# Reshaping a minibinder against an ankyrin repeat protein

A tryptophan on one of the target's helices offered its broad aromatic ring to the binder. It belonged to an ankyrin repeat domain-containing protein from Bacteroidota, paired here with a helical minibinder of 87 residues. All structures and binding changes below were computed by a prediction model, and none was measured.

Target sequence: MKKPQRSKIKPLNYPVKVLVAWGEAISGNQKIRDWLIKNGYPELGLFCFALRNKEDAREWLMKNGYPHLMALINGGEGNEEAIKWLDKYKFHVMARMAEAIDGNKLAMRWLIDHNYRLFAVLAQKMKVVKDEIEDDNQDPHKISKE

Starting binder: MTVAEKFGKAYEEWKKTGMGLYDFMDAFMEKYGDEVPSDPNPEAANADEEDVEEAIKEIFEALKDQDDGSGYTLKELIAIGDESLEQ

Here is the predicted structure of the unmutated complex.
């Protein structure tokens, strides 16, 4: 079956297996991340780099029409404008995911209660990544000893 | 031109301005928002733990013999991503 090769501003309407693969890539599986990039889902694989502050990947997402994925990242980093933008344009699930990534437990509960369980899992994996980066940036031993 | 292509071109022009990013993104959606779908597929939303575990097993089995992709740089992966979008 031919899949669209062009990026679109759209909801997270990927097949379940692709969403699960994305979660594994987010958590650090480089083989699955690279597979996504090679096999029609480059936005999901490069998202993993963008989440980890790689500016070239963030630029790629914007240039190729994935501002909703950037807004998810920005909102997860605490940008209230990003969350408002997502809600204004009816990306409510991604808005709740961004809030959950930023530590909002009510948003995480909302996802679970409204049967967006897989998206709650994705948001939690993204939160783990952002928390690890924050911990590393505050760890004085990382710069000199690790 | 697709909405994504329109966004990419508008983004390149926006970079030449001093406008705030979310002001730009808001202006874009005011013009093209009717072309953009909303929240995700309910079938993905309803996947349970067993569906997820099965998907994980299938993914790992499909990839168990592939070479590790860790040898690619981000710049190389971006180029691969560009090629993937063209297909």
């Amino acid at each position: 079956m031919k899949k669209p090769q062009r990026s679109k501003i759209k909801p997270l309407n990927y097949p379940v297996k692709v969403l699960v693969a994305w979660g594994e890539a987010i958590s650090g599986n480089q083989k699955i991340r690279d597979w996504l990039i090679k096999n029609g889902y480059p936005e999901l694989g490069l998202f993993c780099f963008a989440l980890r502050n790689k500016e070239d990947a963030r630029e790629w997402l914007m240039k190729n029409g994935y501002p909703h994925l950037m807004a998810l990242i920005n909102g997860g980093e605490g940008n209230e404008e990003a969350i408002k933008w997502l809600d204004k344009y009816k990306f409510h699930v991604m808005a709740r995911m961004a809030e959950a990534i930023d530590g909002n437990k009510l948003a995480m509960r909302w996802l679970i209660d409204h049967n967006y369980r897989l998206f709650a899992v994705l948001a939690q994996k993204m939160k783990v990544v952002k928390d690890e980066i924050e911990d590393d940036n505050q760890d004085p031993h990382k710069i000199s000893k690790e | 031109m697709t909405v994504a292509e329109k966004f990419g071109k508008a983004y390149e022009e926006w970079k030449k301005t001093g406008m705030g990013l979310y002001d730009f993104m808001d202006a874009f959606m005011e013009k093209y928002g009717d072309e953009v779908p909303s929240d995700p597929n309910p079938e993905a939303a309803n996947a349970d733990e067993e569906d997820v575990e099965e998907a994980i097993k299938e993914i790992f089995e499909a990839l168990k013999d592939q070479d590790d992709g860790s040898g690619y740089t981000l710049k190389e992966l971006i180029a691969i991503g560009d090629e993937s979008l063209e297909q």

Each mutant was made from the best binder so far, called the parent, and compared with it. Mutated positions always refer to the binder.

## P to I at position 37, A to H at 45, I to F at 80

These mutations were expected to leave affinity about the same, so the parent stayed. Loop residue I37 kept the target's P11 but lost K10, H45 in helix 3 exchanged target F119 for N115, and F80 in helix 5 kept only target K38.

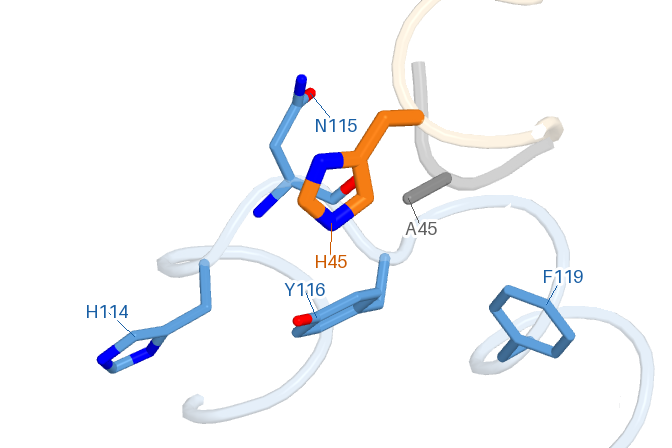
A to H at position 45, old side chain gray and new orange, with target N115, Y116 and F119 in blue. In every panel, a dashed line is a polar contact in that particular model; a bond that most other predictions lack is treated as absent in the text.

## I to W at position 78, I to Y at 80

This pair was expected to reduce affinity. The helix 5 isoleucines had rested against target L46, D56, W60, I37 and K38. In the mutant the binder shifted, placing W78 against target E24 and V121 while Y80 grazed V128. The original arrangement probably could not accommodate both rings.

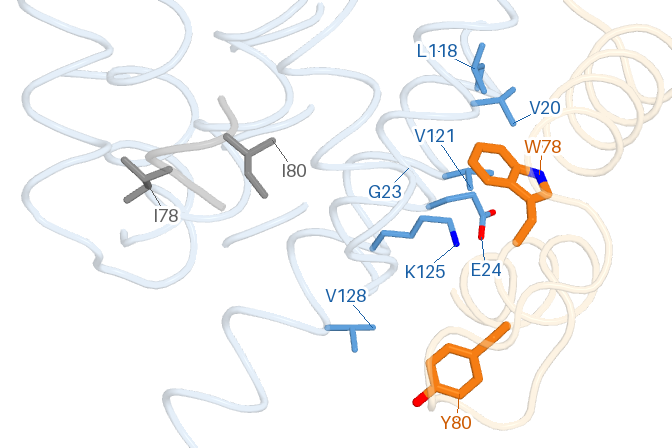
I to W at position 78 and I to Y at 80 near target E24, V121 and V128, with the parent overlaid on the new pose.

## Y to H at position 22, L to Y at 77

Lower affinity was predicted here. In helix 2, Y22 had nestled among target A71, N74, E81, A82 and W85, hydrogen bonding to N74. Histidine reached only E81. In helix 5, Y77 added hydrogen bonds to target R33 and D34, apparently too little to compensate.

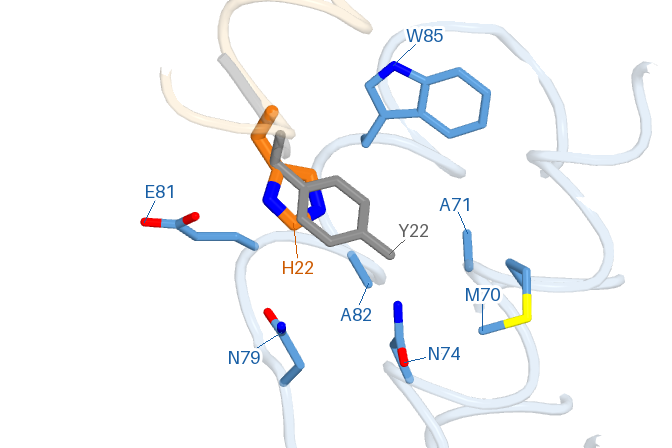
Y to H at position 22 beside target N74, E81 and W85.

## I to R at position 56, L to A at 63

These helix 4 mutations were expected to enhance affinity, and both were carried forward. R56 preserved the contact with target V20 and added a salt bridge to E24, a natural fit for a long side chain with a positive tip. The smaller A63 lost target K31, while binder I59 and A62 gained contact with target W35. The salt bridge was a plausible cause, though neither mutation was tested alone.

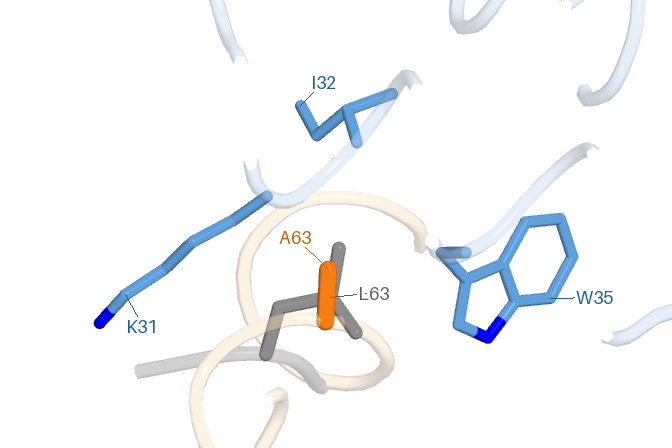
L to A at position 63 with target K31, I32 and W35.

## Y to V at position 22, S to W at 38, A to V at 45

The combination was expected to reduce affinity. V22 still touched target E81, A82 and W85 but no longer reached A71 or N74, a likely cost of shortening it. Loop residue W38 moved from target K90 to F91, and V45 traded target Y116 for L118 and a backbone hydrogen bond with N115.

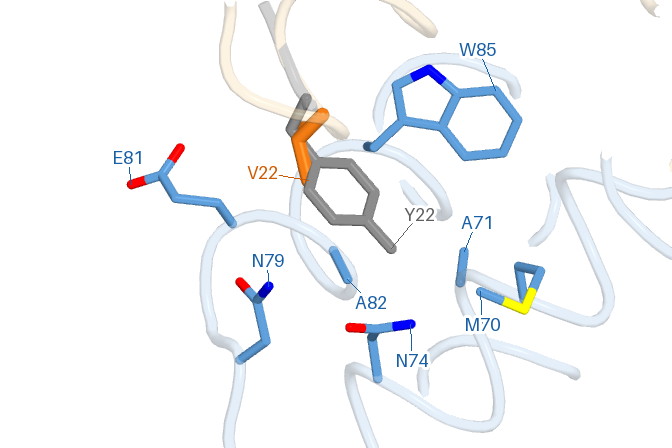
Y to V at position 22 among target A71, N74 and W85.

## F to M at position 7, Y to F at 11, F to L at 60

Predicted affinity fell. In helix 1, M7 lost target M62, and F11 lacked the hydroxyl that had bonded to target E59. In helix 4, L60 kept target I32 but lost E24. Each conservative swap removed something, so any could have contributed.

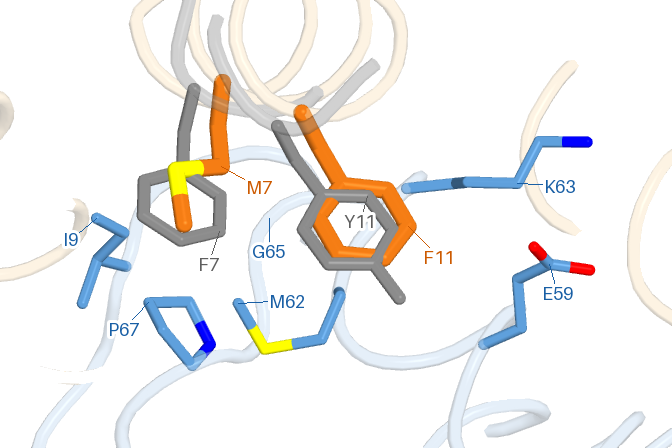
Y to F at position 11 and F to M at 7, with target E59, M62 and P67.

## M to I at position 25, L to D at 77

This mutant was expected to reduce affinity sharply. D77 put a carboxylate against the target's hydrophobic I37 and F49 and near its negative D34, probably incurring both desolvation and repulsion. In helix 2, I25 still touched target P67 and W85, but the backbone hydrogen bond to W85 disappeared.

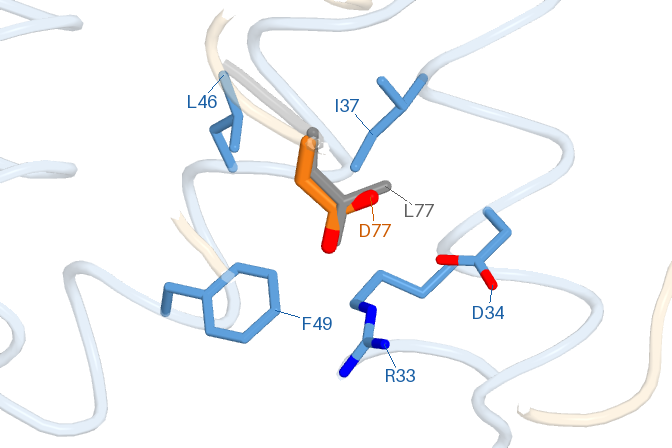
L to D at position 77 near target D34, I37 and F49.

## P to S at position 42, D to T at 51, G to T at 69

Together these were expected to enhance affinity, and the mutant became the parent. None of the old residues had made steady contact with the target. Loop residue T69 now leaned on target D34 and hydrogen bonded to it, pairing a hydroxyl with a carboxylate. S42 in helix 3 brushed target N115 and Y116, and T51 in helix 4 grazed V16. Binder A45 also gained a backbone hydrogen bond with target R117, so the benefit may have been shared.

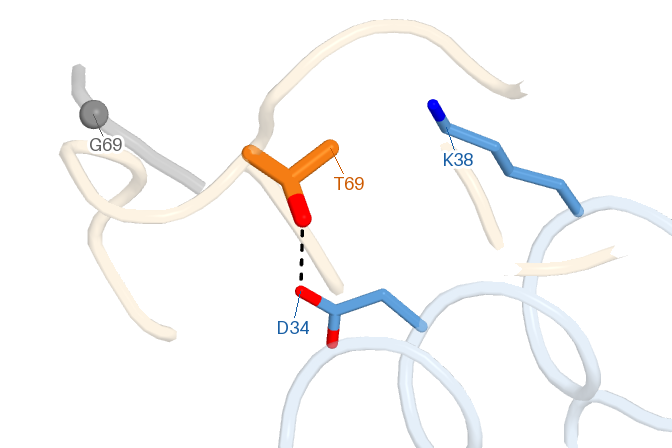
G to T at position 69 near target D34 and K38, with the parent overlaid on the new pose.

## A to I at position 55, L to Y at 74

A large reduction in affinity was expected. I55 in helix 4 added target V16. Y74 in helix 5 retained target F49 and K54 and bonded to the backbones of D56 and A57. These gains did not explain the result, although binder D39 and A45 lost hydrogen bonds elsewhere, perhaps as the complex adjusted to the bulk.

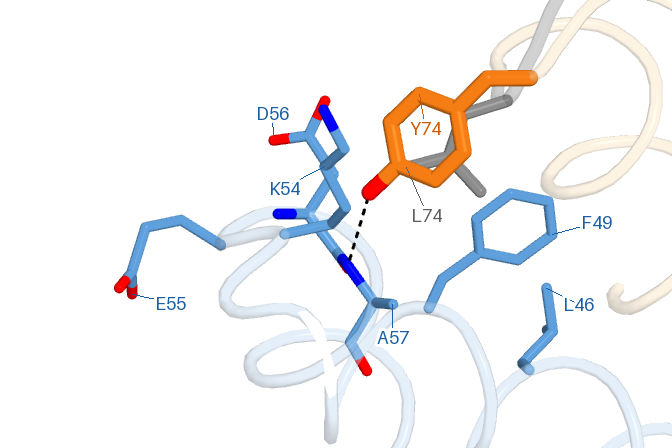
L to Y at position 74 with target F49, K54, D56 and A57.

## P to S at position 40, Q to T at 66, I to T at 80

Predicted affinity hardly moved, and the parent was retained. Loop residue P40 had fitted among target P11, L12, V93, Y116 and F119, whereas serine only skimmed P11. T66, also in a loop, lost the hydrogen bond to target K31, and T80 kept target I37 and K38. The contacts did not explain why these losses were tolerated.

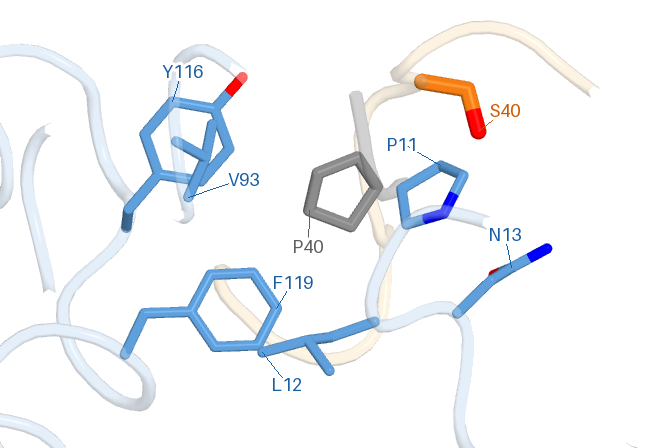
P to S at position 40 near target P11, V93, Y116 and F119.

## E to Y at position 35, D to W at 82

These aromatic replacements were expected to reduce affinity. Y35 brought a previously unengaged loop position against target P11 and F91. In helix 5, W82 lay against target W60 and N64 but gave up aspartate's hydrogen bond to W60, which may have been worth more than the added packing.

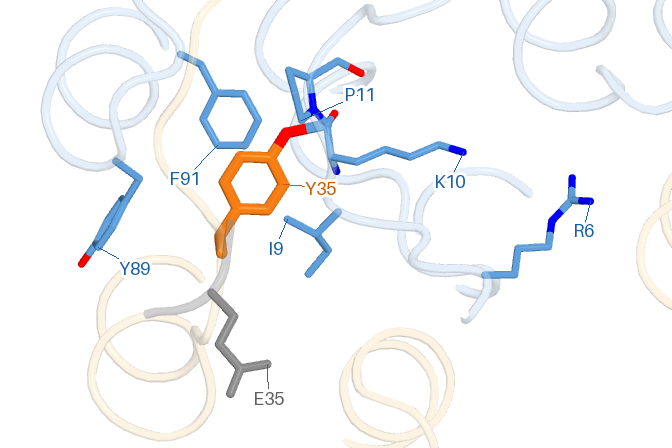
E to Y at position 35 beside target P11 and F91.

## M to W at position 25, A to W at 45

The tryptophans were expected to reduce affinity greatly. W25 reached target M62 and A71, while binder Y22 lost target A71 and N74, suggesting competition for space. Backbone hydrogen bonds also vanished, from position 25 to target W85 and from position 45 to target R117 and L118.

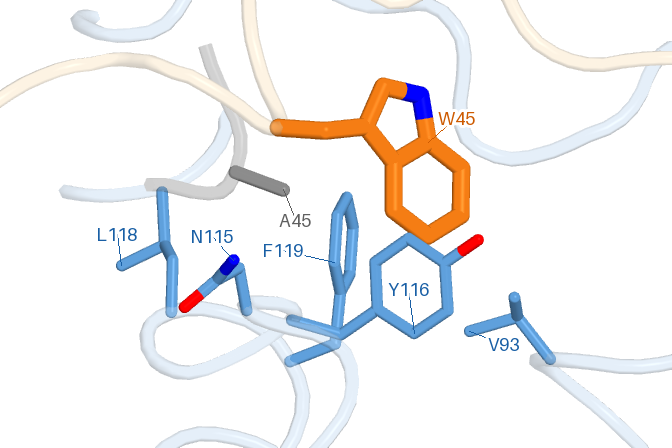
A to W at position 45 with target Y116, L118 and F119.

## Y to I at position 22, E to Y at 58

Affinity was expected to drop. Like valine, I22 kept target E81, A82 and W85 but missed A71 and N74, suggesting that hydrophobicity alone was insufficient. In helix 4, Y58 made fuller contact with target K17 than glutamate had, but removed a complementary charge.

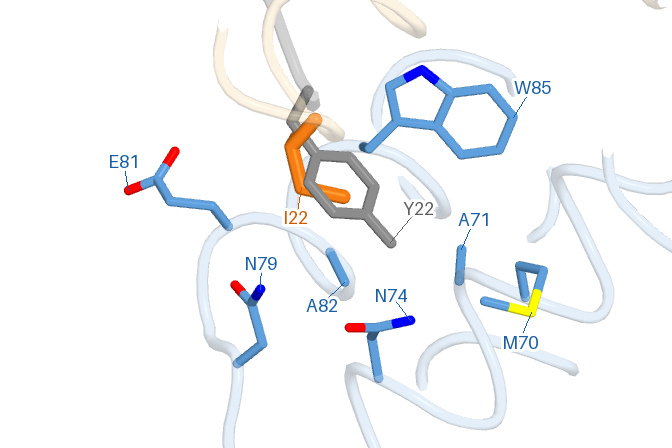
Y to I at position 22 facing target A71, N74 and W85.

## Q to Y at position 66, S to W at 84

This mutant was expected to reduce affinity. Y66 spread across target K31, D34, W35 and K38 and bonded to N39. In helix 5, W84 also touched more surface, but lost serine's hydrogen bonds to the target backbone at I37 and G40. A small hydroxyl may have suited that helix end better.

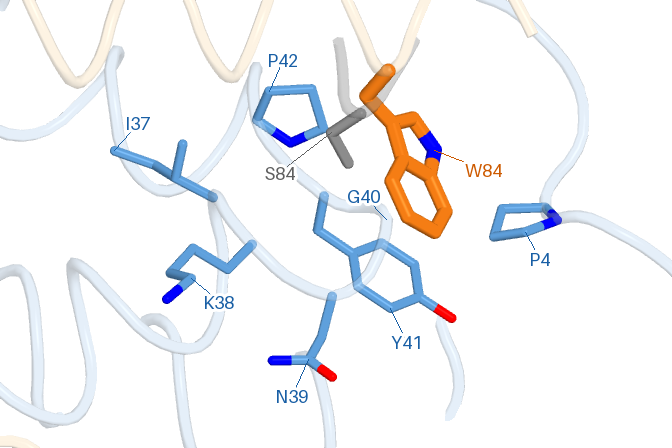
S to W at position 84 near target I37, G40 and P42.

## A to P at position 44, I to L at 59

No appreciable change in affinity was expected, and neither mutation was kept. P44 in helix 3 exchanged target V16 for F119. L59 in helix 4 retained target K17, A21, I32 and W35 and added V20, consistent with a patch that accepted either aliphatic shape.

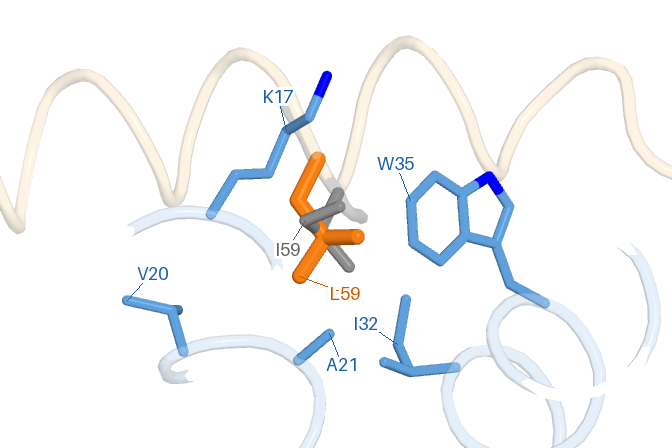
I to L at position 59 among target V20, A21, I32 and W35.

## Y to Q at position 22, N to S at 41, I to V at 80

The prediction was for reduced affinity. Loop residue S41 kept the backbone hydrogen bond to target N13, and V80 still met target I37 and K38. That left Q22 as the likeliest cause, since it merely grazed target E81 and W85. Nearby, binder E30 lost its salt bridge with target K88.

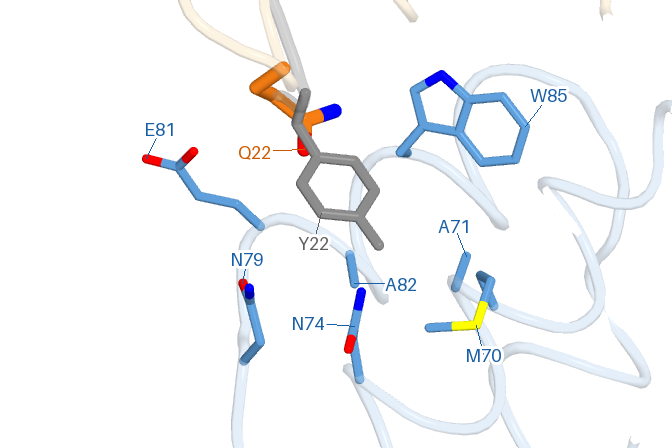
Y to Q at position 22 with target N74, E81 and W85.

## M to A at position 25, F to I at 60

Trimming these side chains was expected to reduce affinity. A25 held on to target W85 but lost P67, while I60 lost target E24 and scarcely reached I32. Both sites were probably left underfilled.

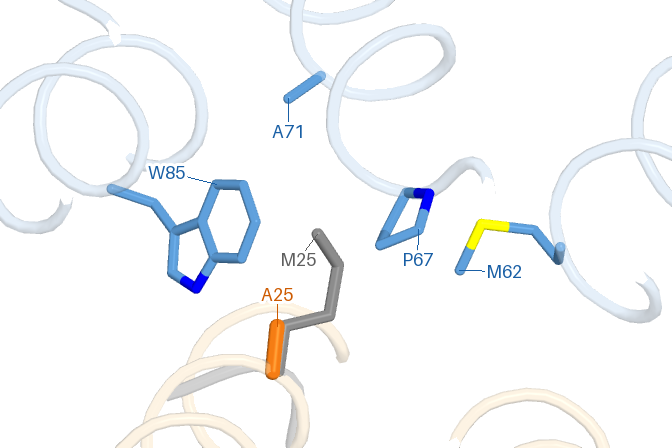
M to A at position 25 beside target P67 and W85.

## The resulting binder

The best design was the eighth mutant, which combined I to R at position 56 and L to A at 63 with P to S at 42, D to T at 51 and G to T at 69. Its interface was confidently predicted, and together the mutations were expected to enhance affinity greatly over the start.

Final binder: MTVAEKFGKAYEEWKKTGMGLYDFMDAFMEKYGDEVPSDPNSEAANADEETVEEARKEIFEAAKDQDDTSGYTLKELIAIGDESLEQ

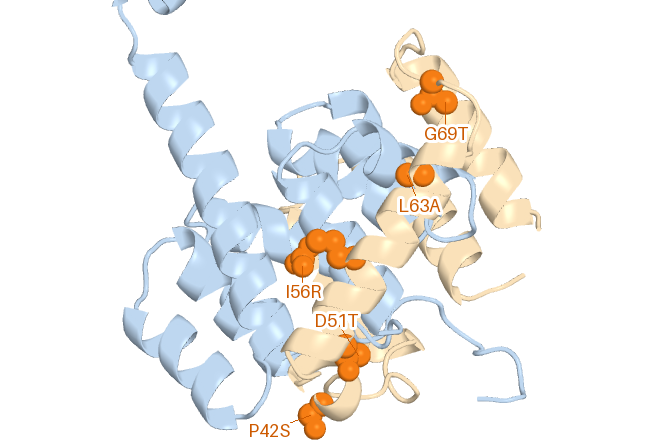
The final complex, with the target pale blue, the binder pale orange and side chains that differ from the start as orange spheres.

## What this target wants from a binder

Because mutations came in groups, preferences at single positions were inferences. The predictions most consistently favored tyrosine at binder position 22, where it touched target W85 and bonded to N74. Every mutant replacing it fared worse, as did those replacing the neighboring binder M25.

They also favored keeping the binder's aromatic F7, Y11 and F60 and its aliphatic L74, L77 and I78. Around this packing, the preferred design matched polar partners: binder R56 with target E24, binder T69 with target D34, binder D82 with target W60, and binder S84 with the target backbone. Binder positions 40, 59 and 80 appeared more forgiving.

The predictions argued against negative charge at binder position 77, near target D34, and against large rings at 25, 74, 78, 82 and 84. Extra contact often came with lower predicted affinity when existing hydrogen bonds were lost along the way.